# Fitting a helical minibinder to YbdO

An asparagine stands out among the leucines of one helix in the target, a polar side chain on a largely oily surface. The target is YbdO, a LysR-family transcriptional regulator from Enterobacteriaceae, and the sequence used here may cover just one of its domains.

Target sequence: MANLYDLKKFDLNLLVIFECIYQHLSISKAAAMLFITPSAVSQSLQRLRQQLNDPLFVRVGKGMTPTTACVNLHYHLQQNLEQLEKPSILIIAQNCVNVL

Starting binder: SEFDAAMDDLSARAAGHADWVADRILERYPGGAPSRRERRRVRRTVRANYREVIRIIRELVARRQ

Modelled complex:
């Protein structure tokens, strides 16, 4: 049964953090780029996993590998989010952390 | 249904988020200030991309049931 409360609380700003993780395939690199803690990035990813019912990234060896759902989401987000200026990305990331 | 209503709400919020993203892109538009036609195209494109994102989310969330 889908959790309707979780859908109503879905934070679309998490998609910006998601795209940063995708581009670096690294929690710590994404955190450094966003000027937030690795714990905050990890918590944001876990929230996305729960809300989307998909792991998005899995460990293959020592690296992170996107799932099919992750690749599909990235395909539709990359052009728009890659054009965002860094100050806007940082504001979005800080807003996600503050809601945690 | 309650699920459809929740997804309609998410879609409306996504359109607002898409407009915010489009505005950020348009503020830094290559080659200077975009025309009204170009601004409309950017907004339409970003909205279309977010509609596809919402479609993917709907499919993923529906699998939980």
């Amino acid at each position: 049964m889908a959790n309707l409360y979780d859908l109503k609380k879905f934070d679309l700003n998490l998609l910006v953090i998601f795209e940063c993780i995708y581009q670096h395939l690294s929690i710590s690199k994404a955190a450094a780029m966003l000027f937030i803690t690795p714990s905050a990035v990890s918590q944001s990813l876990q929230r996305l996993r729960q809300q989307l019912n998909d792991p998005l990234f899995v460990r293959v060896g020592k690296g992170m590998t996107p799932t099919t759902a992750c690749v599909n989401l990235h395909y539709h987000l990359q052009q728009n989010l890659e054009q965002l200026e860094k100050p806007s990305i940082l504001i979005i990331a800080q807003n996600c952390v503050n809601v945690l | 249904s309650e699920f459809d209503a929740a997804m309609d709400d998410l879609s409306a919020r996504a359109a607002g988020h898409a407009d915010w993203v489009a505005d950020r892109i348009l503020e830094r538009y290559p080659g200077g200030a975009p025309s009204r036609r170009e601004r409309r195209r950017v907004r339409r494109t970003v909205r279309a991309n977010y509609r596809e994102v919402i479609r993917i989310i709907r499919e993923l969330v529906a699998r939980r049931q």

Every complex described here is a computed model, and every binding outcome is a prediction drawn from such models, not a measurement.

The binder has 65 residues, arranged as two helices joined by a loop. Its first helix begins against the target's L4, L7, F10 and L12. Its second runs past the target asparagine, N80, and on across the target's L77, L73, A69 and L52. Each candidate is made from the best design so far, called the reference, and compared with it. All replacements are in the binder.

## The contact faces of the two helices

The binder's A6 touches target L7, and its I56 lies against target N72 and L73. What does A6V/I56F do?

Predicted binding is greatly improved, and this candidate becomes the reference. V6 reaches target K8 as well as L7, while F56 spreads across target A69, N72, L73 and H76. The binder also shifts, gaining a salt bridge from its E2 to target K8 and losing the contact between its M7 and target L7, among other changes. Both larger side chains probably bury more surface, but neither can be credited alone.

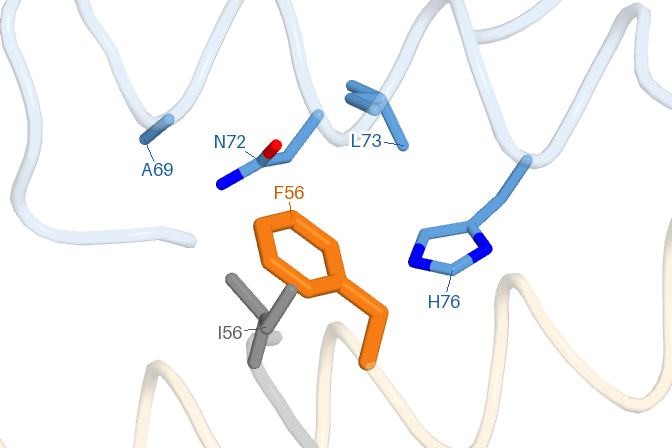
I56F beside target A69, N72, L73 and H76, with the old side chain gray, the new one orange and target residues blue. The close-ups each come from a single predicted structure, whose polar contacts are dashed; the text goes by what most predictions agree on, which may be fewer bonds.

Binder L10 rests on target F10 and L12, while binder R28 touches target I91 and hydrogen-bonds to target N95. How does L10F/R28E fare?

It comes out far behind in the prediction. The model cannot place the binder reliably, so there are no new contacts to interpret. A rigid ring may crowd the leucine's site, or the charge reversal may disrupt the arginine's interactions.

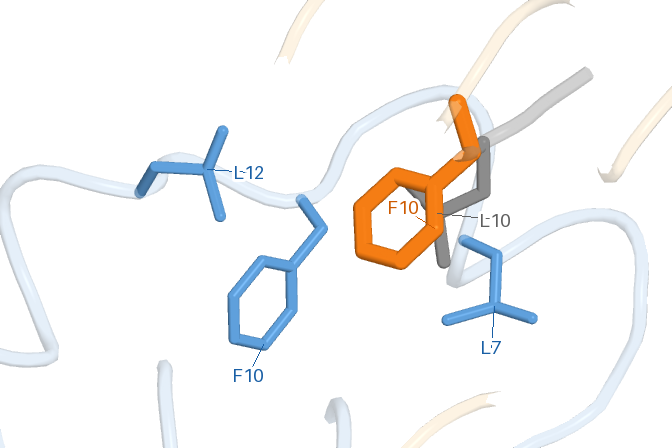
L10F with target L7, F10 and L12.

On the second helix, binder R41 leans against target L84. What follows from reversing its charge with R41E?

Computed binding goes down sharply, and no dependable arrangement of the complex emerges. Arginine has a long hydrocarbon stem that can cover a leucine. The shorter glutamate may bring charge too near that surface, although a broader electrostatic effect is also possible.

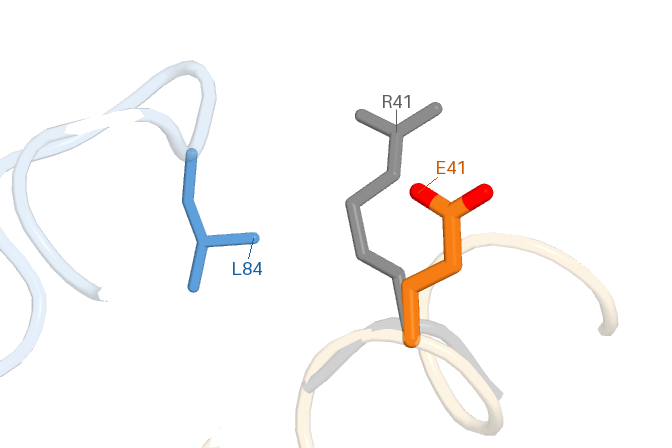
R41E near target L84, with the variant laid onto the earlier design's pose.

Binder V6 sits against target L7 and K8. What happens when V6L adds one carbon?

The replacement is predicted to be very harmful. L6 touches target L4 and K8 but leaves L7, and the salt bridge between binder E2 and target K8 disappears. Leucine branches farther from the backbone than valine, which may put its bulk in an awkward place despite the similar chemistry.

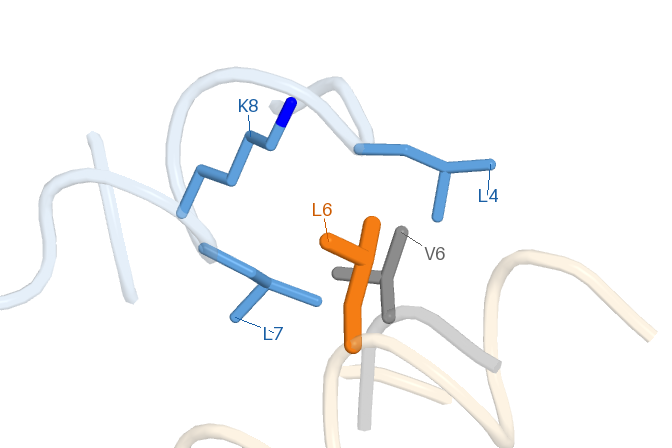
V6L among target L4, L7 and K8.

Binder V53 is surrounded by target L73, H76 and L77. How does V53I compare with the reference?

Predicted binding is greatly reduced, and the binder's position becomes uncertain. A plausible explanation is that the helices already meet closely here, leaving no room for another carbon.

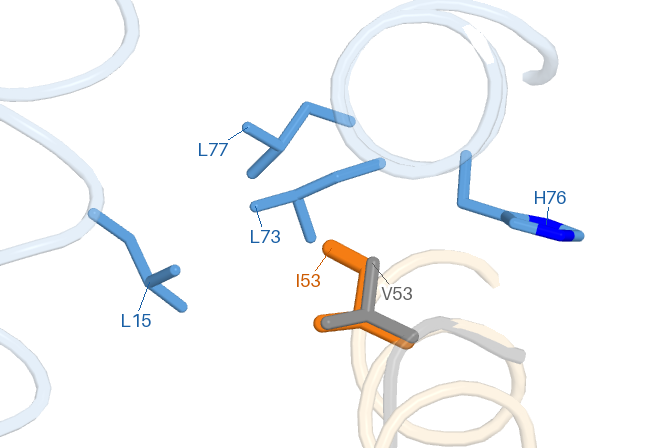
V53I with target L15, L73, H76 and L77.

Farther along, binder L60 contacts target L52 and A69. What is the effect of L60E?

It is predicted to be strongly deleterious. E60 makes no lasting contact with the target, and binder E2 loses its salt bridge to target K8. Burying a carboxylate means stripping away its water, and these nonpolar target side chains probably offer nothing in return.

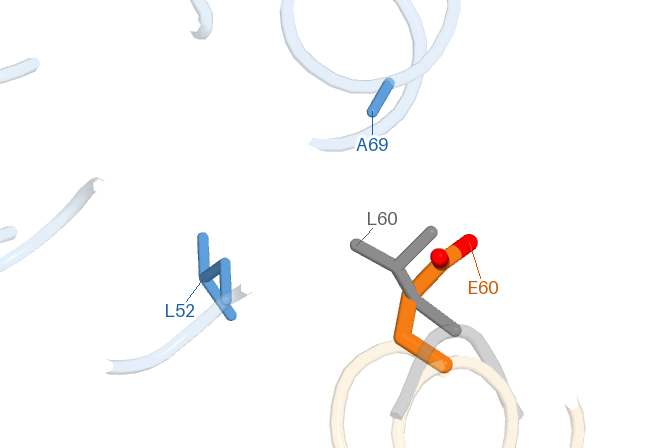
L60E opposite target L52 and A69.

Binder F3 covers target L4 and L7, and binder A14 meets target L12. Where does F3R/A14M land?

It lands far behind in the prediction, without a trustworthy placement on the target. Arginine puts a charge where a ring covered leucines, and methionine needs much more space than alanine. Either could account for the loss.

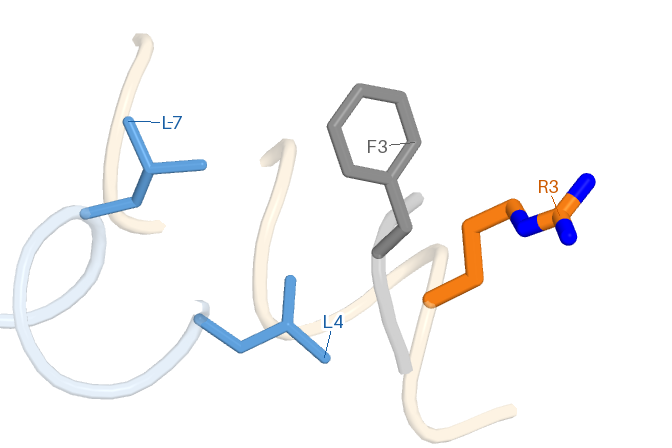
F3R near target L4 and L7, with the variant superimposed on the earlier design's pose.

The reference still has V53 against target L73, H76 and L77. What does V53A do?

Computed binding goes up, and V53A is carried forward in the new reference. A53 touches only target L77, but binder I57 now reaches target L73 and binder V61 reaches target L52. Taken with the isoleucine result, this suggests that a small side chain here lets the rest of the helix settle onto the target. A residue can give up contacts of its own and still help the interface.

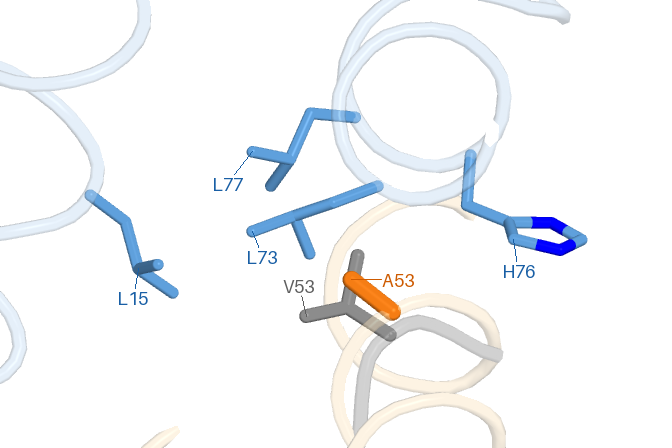
V53A with target L15, L73, H76 and L77.

## The loop and the helices on either side

A33 lies in the binder's loop and has no persistent target partner. Does A33P matter?

Predicted binding is essentially unchanged, so the reference keeps alanine. P33 likewise makes no stable contact. Proline can stiffen a loop, but any such effect seems to count for little here.

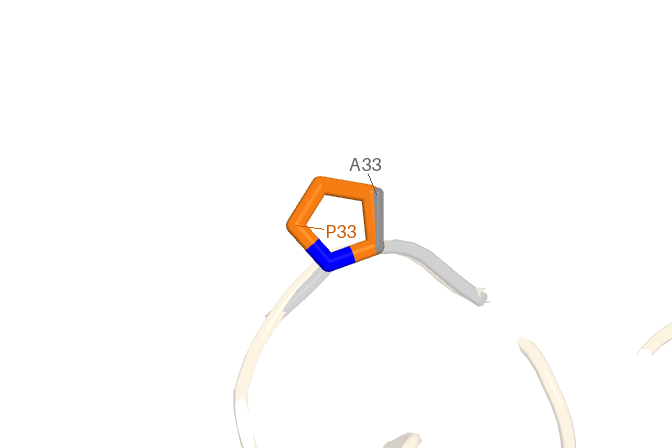
A33P in the binder, with no target residue near enough to be drawn.

Binder T45 lies against target N80, L81 and L84. What comes of T45A?

It is predicted to be beneficial, and this candidate becomes the reference. A45 keeps the same partners, while binder V46 gains target L81, binder A48 gains target N80 and binder R24 gains target V99. Binder P30 loses its contact with target K86. Alanine favors a helix more than threonine does and has no hydroxyl to bury, so it may allow a steadier, closer fit.

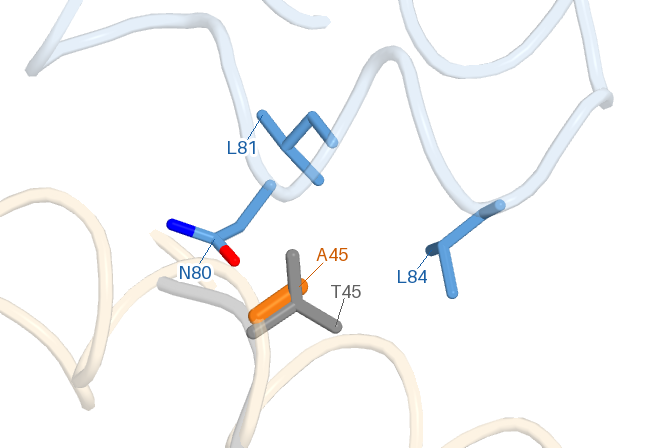
T45A beside target N80, L81 and L84.

Back on the first helix, binder F3 still rests on target L4 and L7. What does adding a hydroxyl through F3Y do?

Predicted binding is reduced. Y3 retains target L4 but loses L7. The leucine patch seems to prefer a wholly nonpolar ring, a reading also consistent with the earlier candidate that put arginine here.

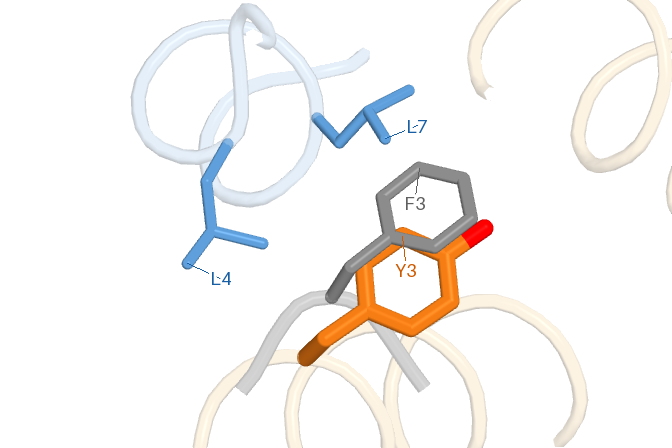
F3Y against target L4 and L7.

Binder N49 contacts target H76, L77, Q78 and N80, with hydrogen bonds to the backbone of L77 and N80 and to the N80 side chain. How does N49Y fare?

Computed binding goes down steeply, and the model no longer settles on a reliable complex. Asparagine's compact amide can both donate and accept hydrogen bonds at close quarters. Tyrosine probably cannot reproduce that geometry, and its ring may force the helices apart.

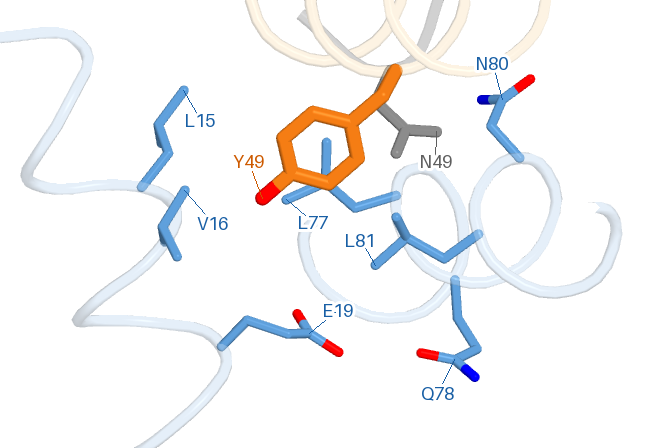
N49Y with target L15, V16, E19, L77, Q78, N80 and L81.

## The target's C-terminal segment

Binder I25 touches target I92 and A93. What is the result of I25W?

The replacement is predicted to be neutral and is not kept. W25 adds target L81 to those partners, and binder R28 gains a hydrogen bond to the backbone of target N98. However, binder A45 and V46 both lose target L81, so the large ring may simply take over surface that was already covered.

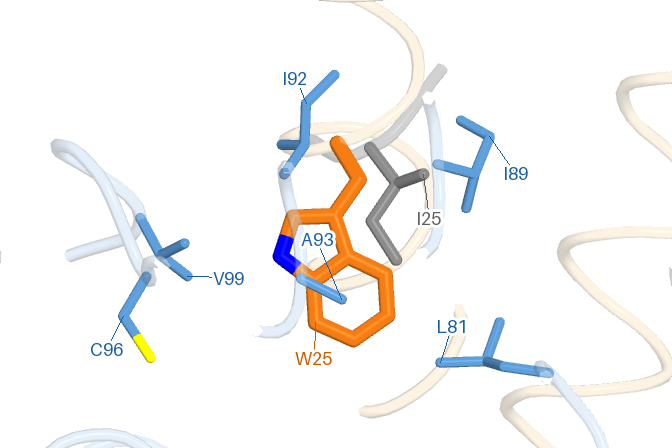
I25W with target L81, I89, I92, A93, C96 and V99.

In the loop, binder Y29 hydrogen-bonds to target K86 and lies against target I89. What does Y29I change?

Predicted binding stays about the same, and so the reference stands. I29 touches target I89 and I92 but cannot form the hydrogen bond. Binder A45 also loses target L81, and binder Q65 loses target M1. The added nonpolar contact may offset these losses, or they may be of little importance.

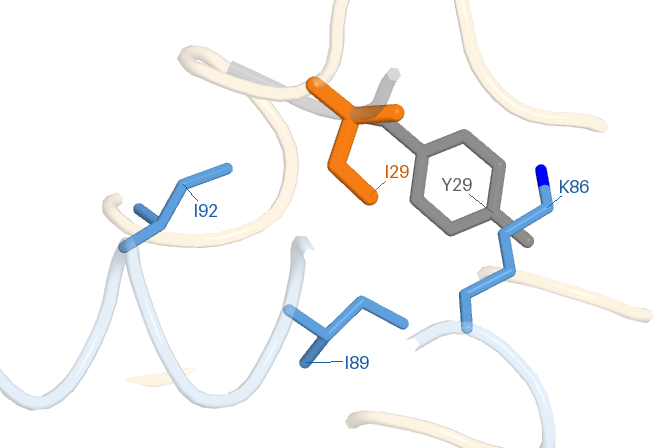
Y29I near target K86, I89 and I92.

Binder R28 now lies along target I92 and N98. How does R28F compare?

It is predicted to be harmless, with no gain to carry forward. F28 keeps both partners and adds target V97, while binder R24 picks up target N98. The positive charge appears dispensable in this reference, perhaps because a ring can cover the surface about as well as arginine does.

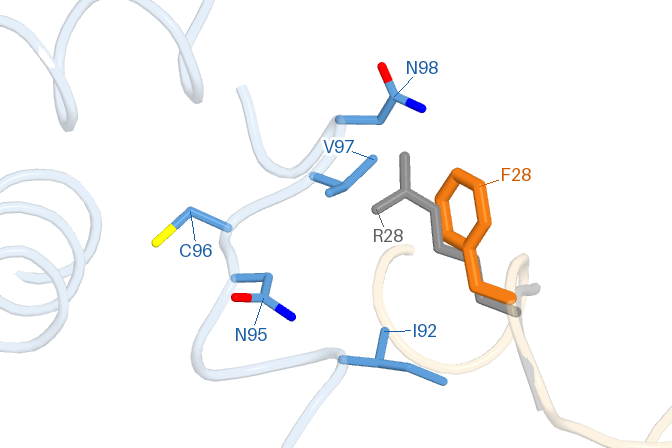
R28F with target I92, N95, C96, V97 and N98.

## Along the flanks of the interface

Binder A48 touches target N80, and binder R64 touches target N53. What happens with A48I/R64W?

The pair comes out roughly level in the prediction and is not adopted. Each new side chain keeps its predecessor's partner. Binder P30 gains target I89, but the binder loses its E2 salt bridge to target K8, its F3 contact with target L7 and its E52 hydrogen bond to target N80. The contacts do not explain why these losses cost so little.

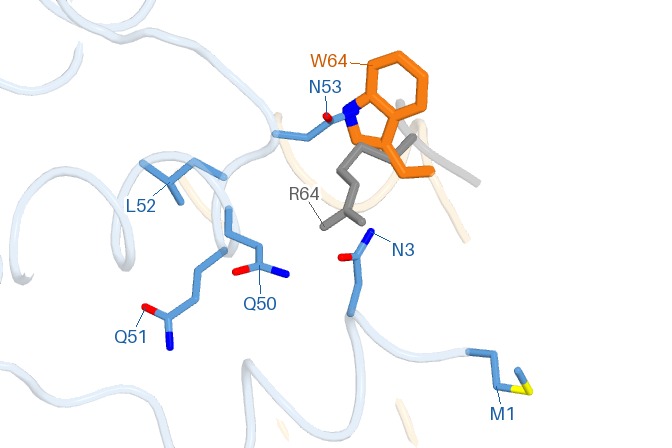
R64W with target M1, N3, Q50, Q51, L52 and N53.

Binder R24 rests against target V99. What does shortening it through R24V do?

Computed binding hardly moves, and the reference retains arginine. V24 only grazes target V97, which suggests that the arginine's contact contributes little.

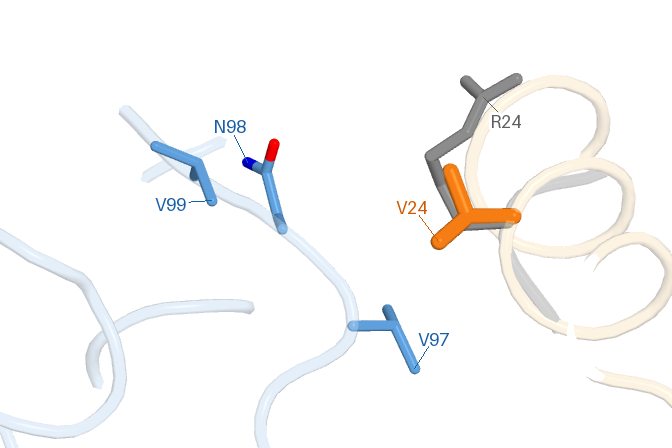
R24V near target V97, N98 and V99.

Binder Y50 contacts target L15 and L77, while binder R64 still meets target N53. What is the effect of Y50F/R64Y?

The pair is predicted to be highly deleterious. F50 keeps target L15 but loses L77, and Y64 scarcely reaches target N53. The binder shifts, taking its F3 off target L4 and L7 and its R24 off target V99. Since tryptophan was tolerated at position 64 in another pair, suspicion falls on the loss of the Y50 hydroxyl. That remains uncertain, because neither replacement is tested alone and Y50 shows no hydrogen bond to the target.

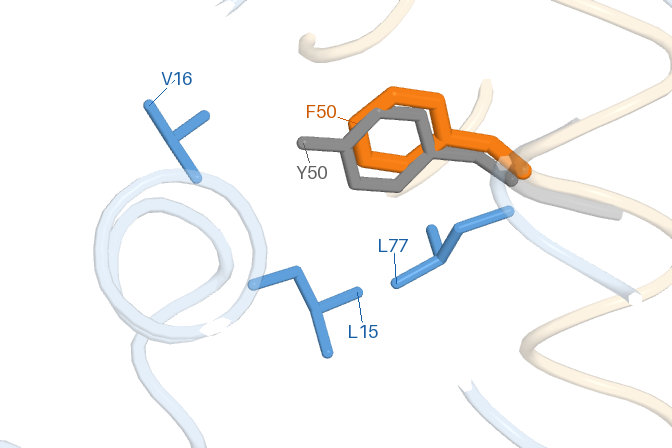
Y50F with target L15, V16 and L77.

## The whole interface

The best design overall is the reference established by T45A, which carries A6V/T45A/V53A/I56F. Its predicted binding is greatly improved over the start, and its interface is modeled with confidence.

Final binder: SEFDAVMDDLSARAAGHADWVADRILERYPGGAPSRRERRRVRRAVRANYREAIRFIRELVARRQ

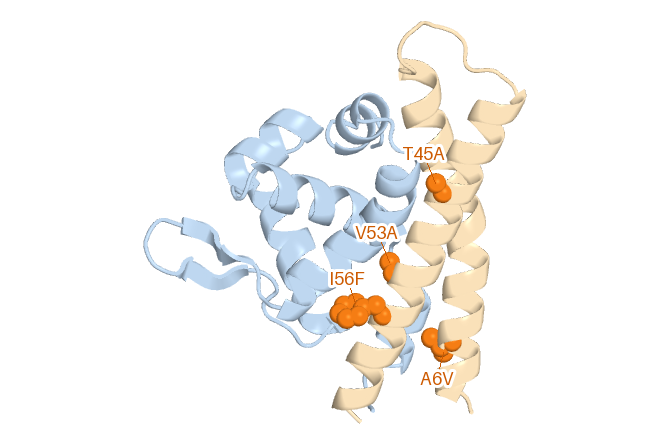
The whole final complex, with the target pale blue, the binder pale orange and the side chains that differ from the start as orange spheres.

The predictions favor a second binder helix that fits closely against the target from A69 to L84. Alanine is preferred at binder positions 45 and 53, on either side of an N49 that hydrogen-bonds to target N80 and the nearby backbone. Beyond them, binder F56 and L60 supply nonpolar cover around target A69. Binder Y50 is prudent to retain, although the evidence for both it and F56 comes from paired replacements.

On the first helix, the predictions favor nonpolar side chains shaped to the target's N-terminal leucines: phenylalanine over tyrosine at binder position 3, and valine over leucine at position 6. Binder L10 and A14 are sensible to keep, again on paired evidence. Binder positions 24, 25, 28, 29 and 33 each accept a quite different residue with little predicted effect.

The changes to avoid, by these predictions, are extra bulk at binder position 53, a large ring in place of N49, and glutamate at position 41 or 60. In the models, this target rewards side chains that let their neighbors fit, even when that means choosing a smaller one.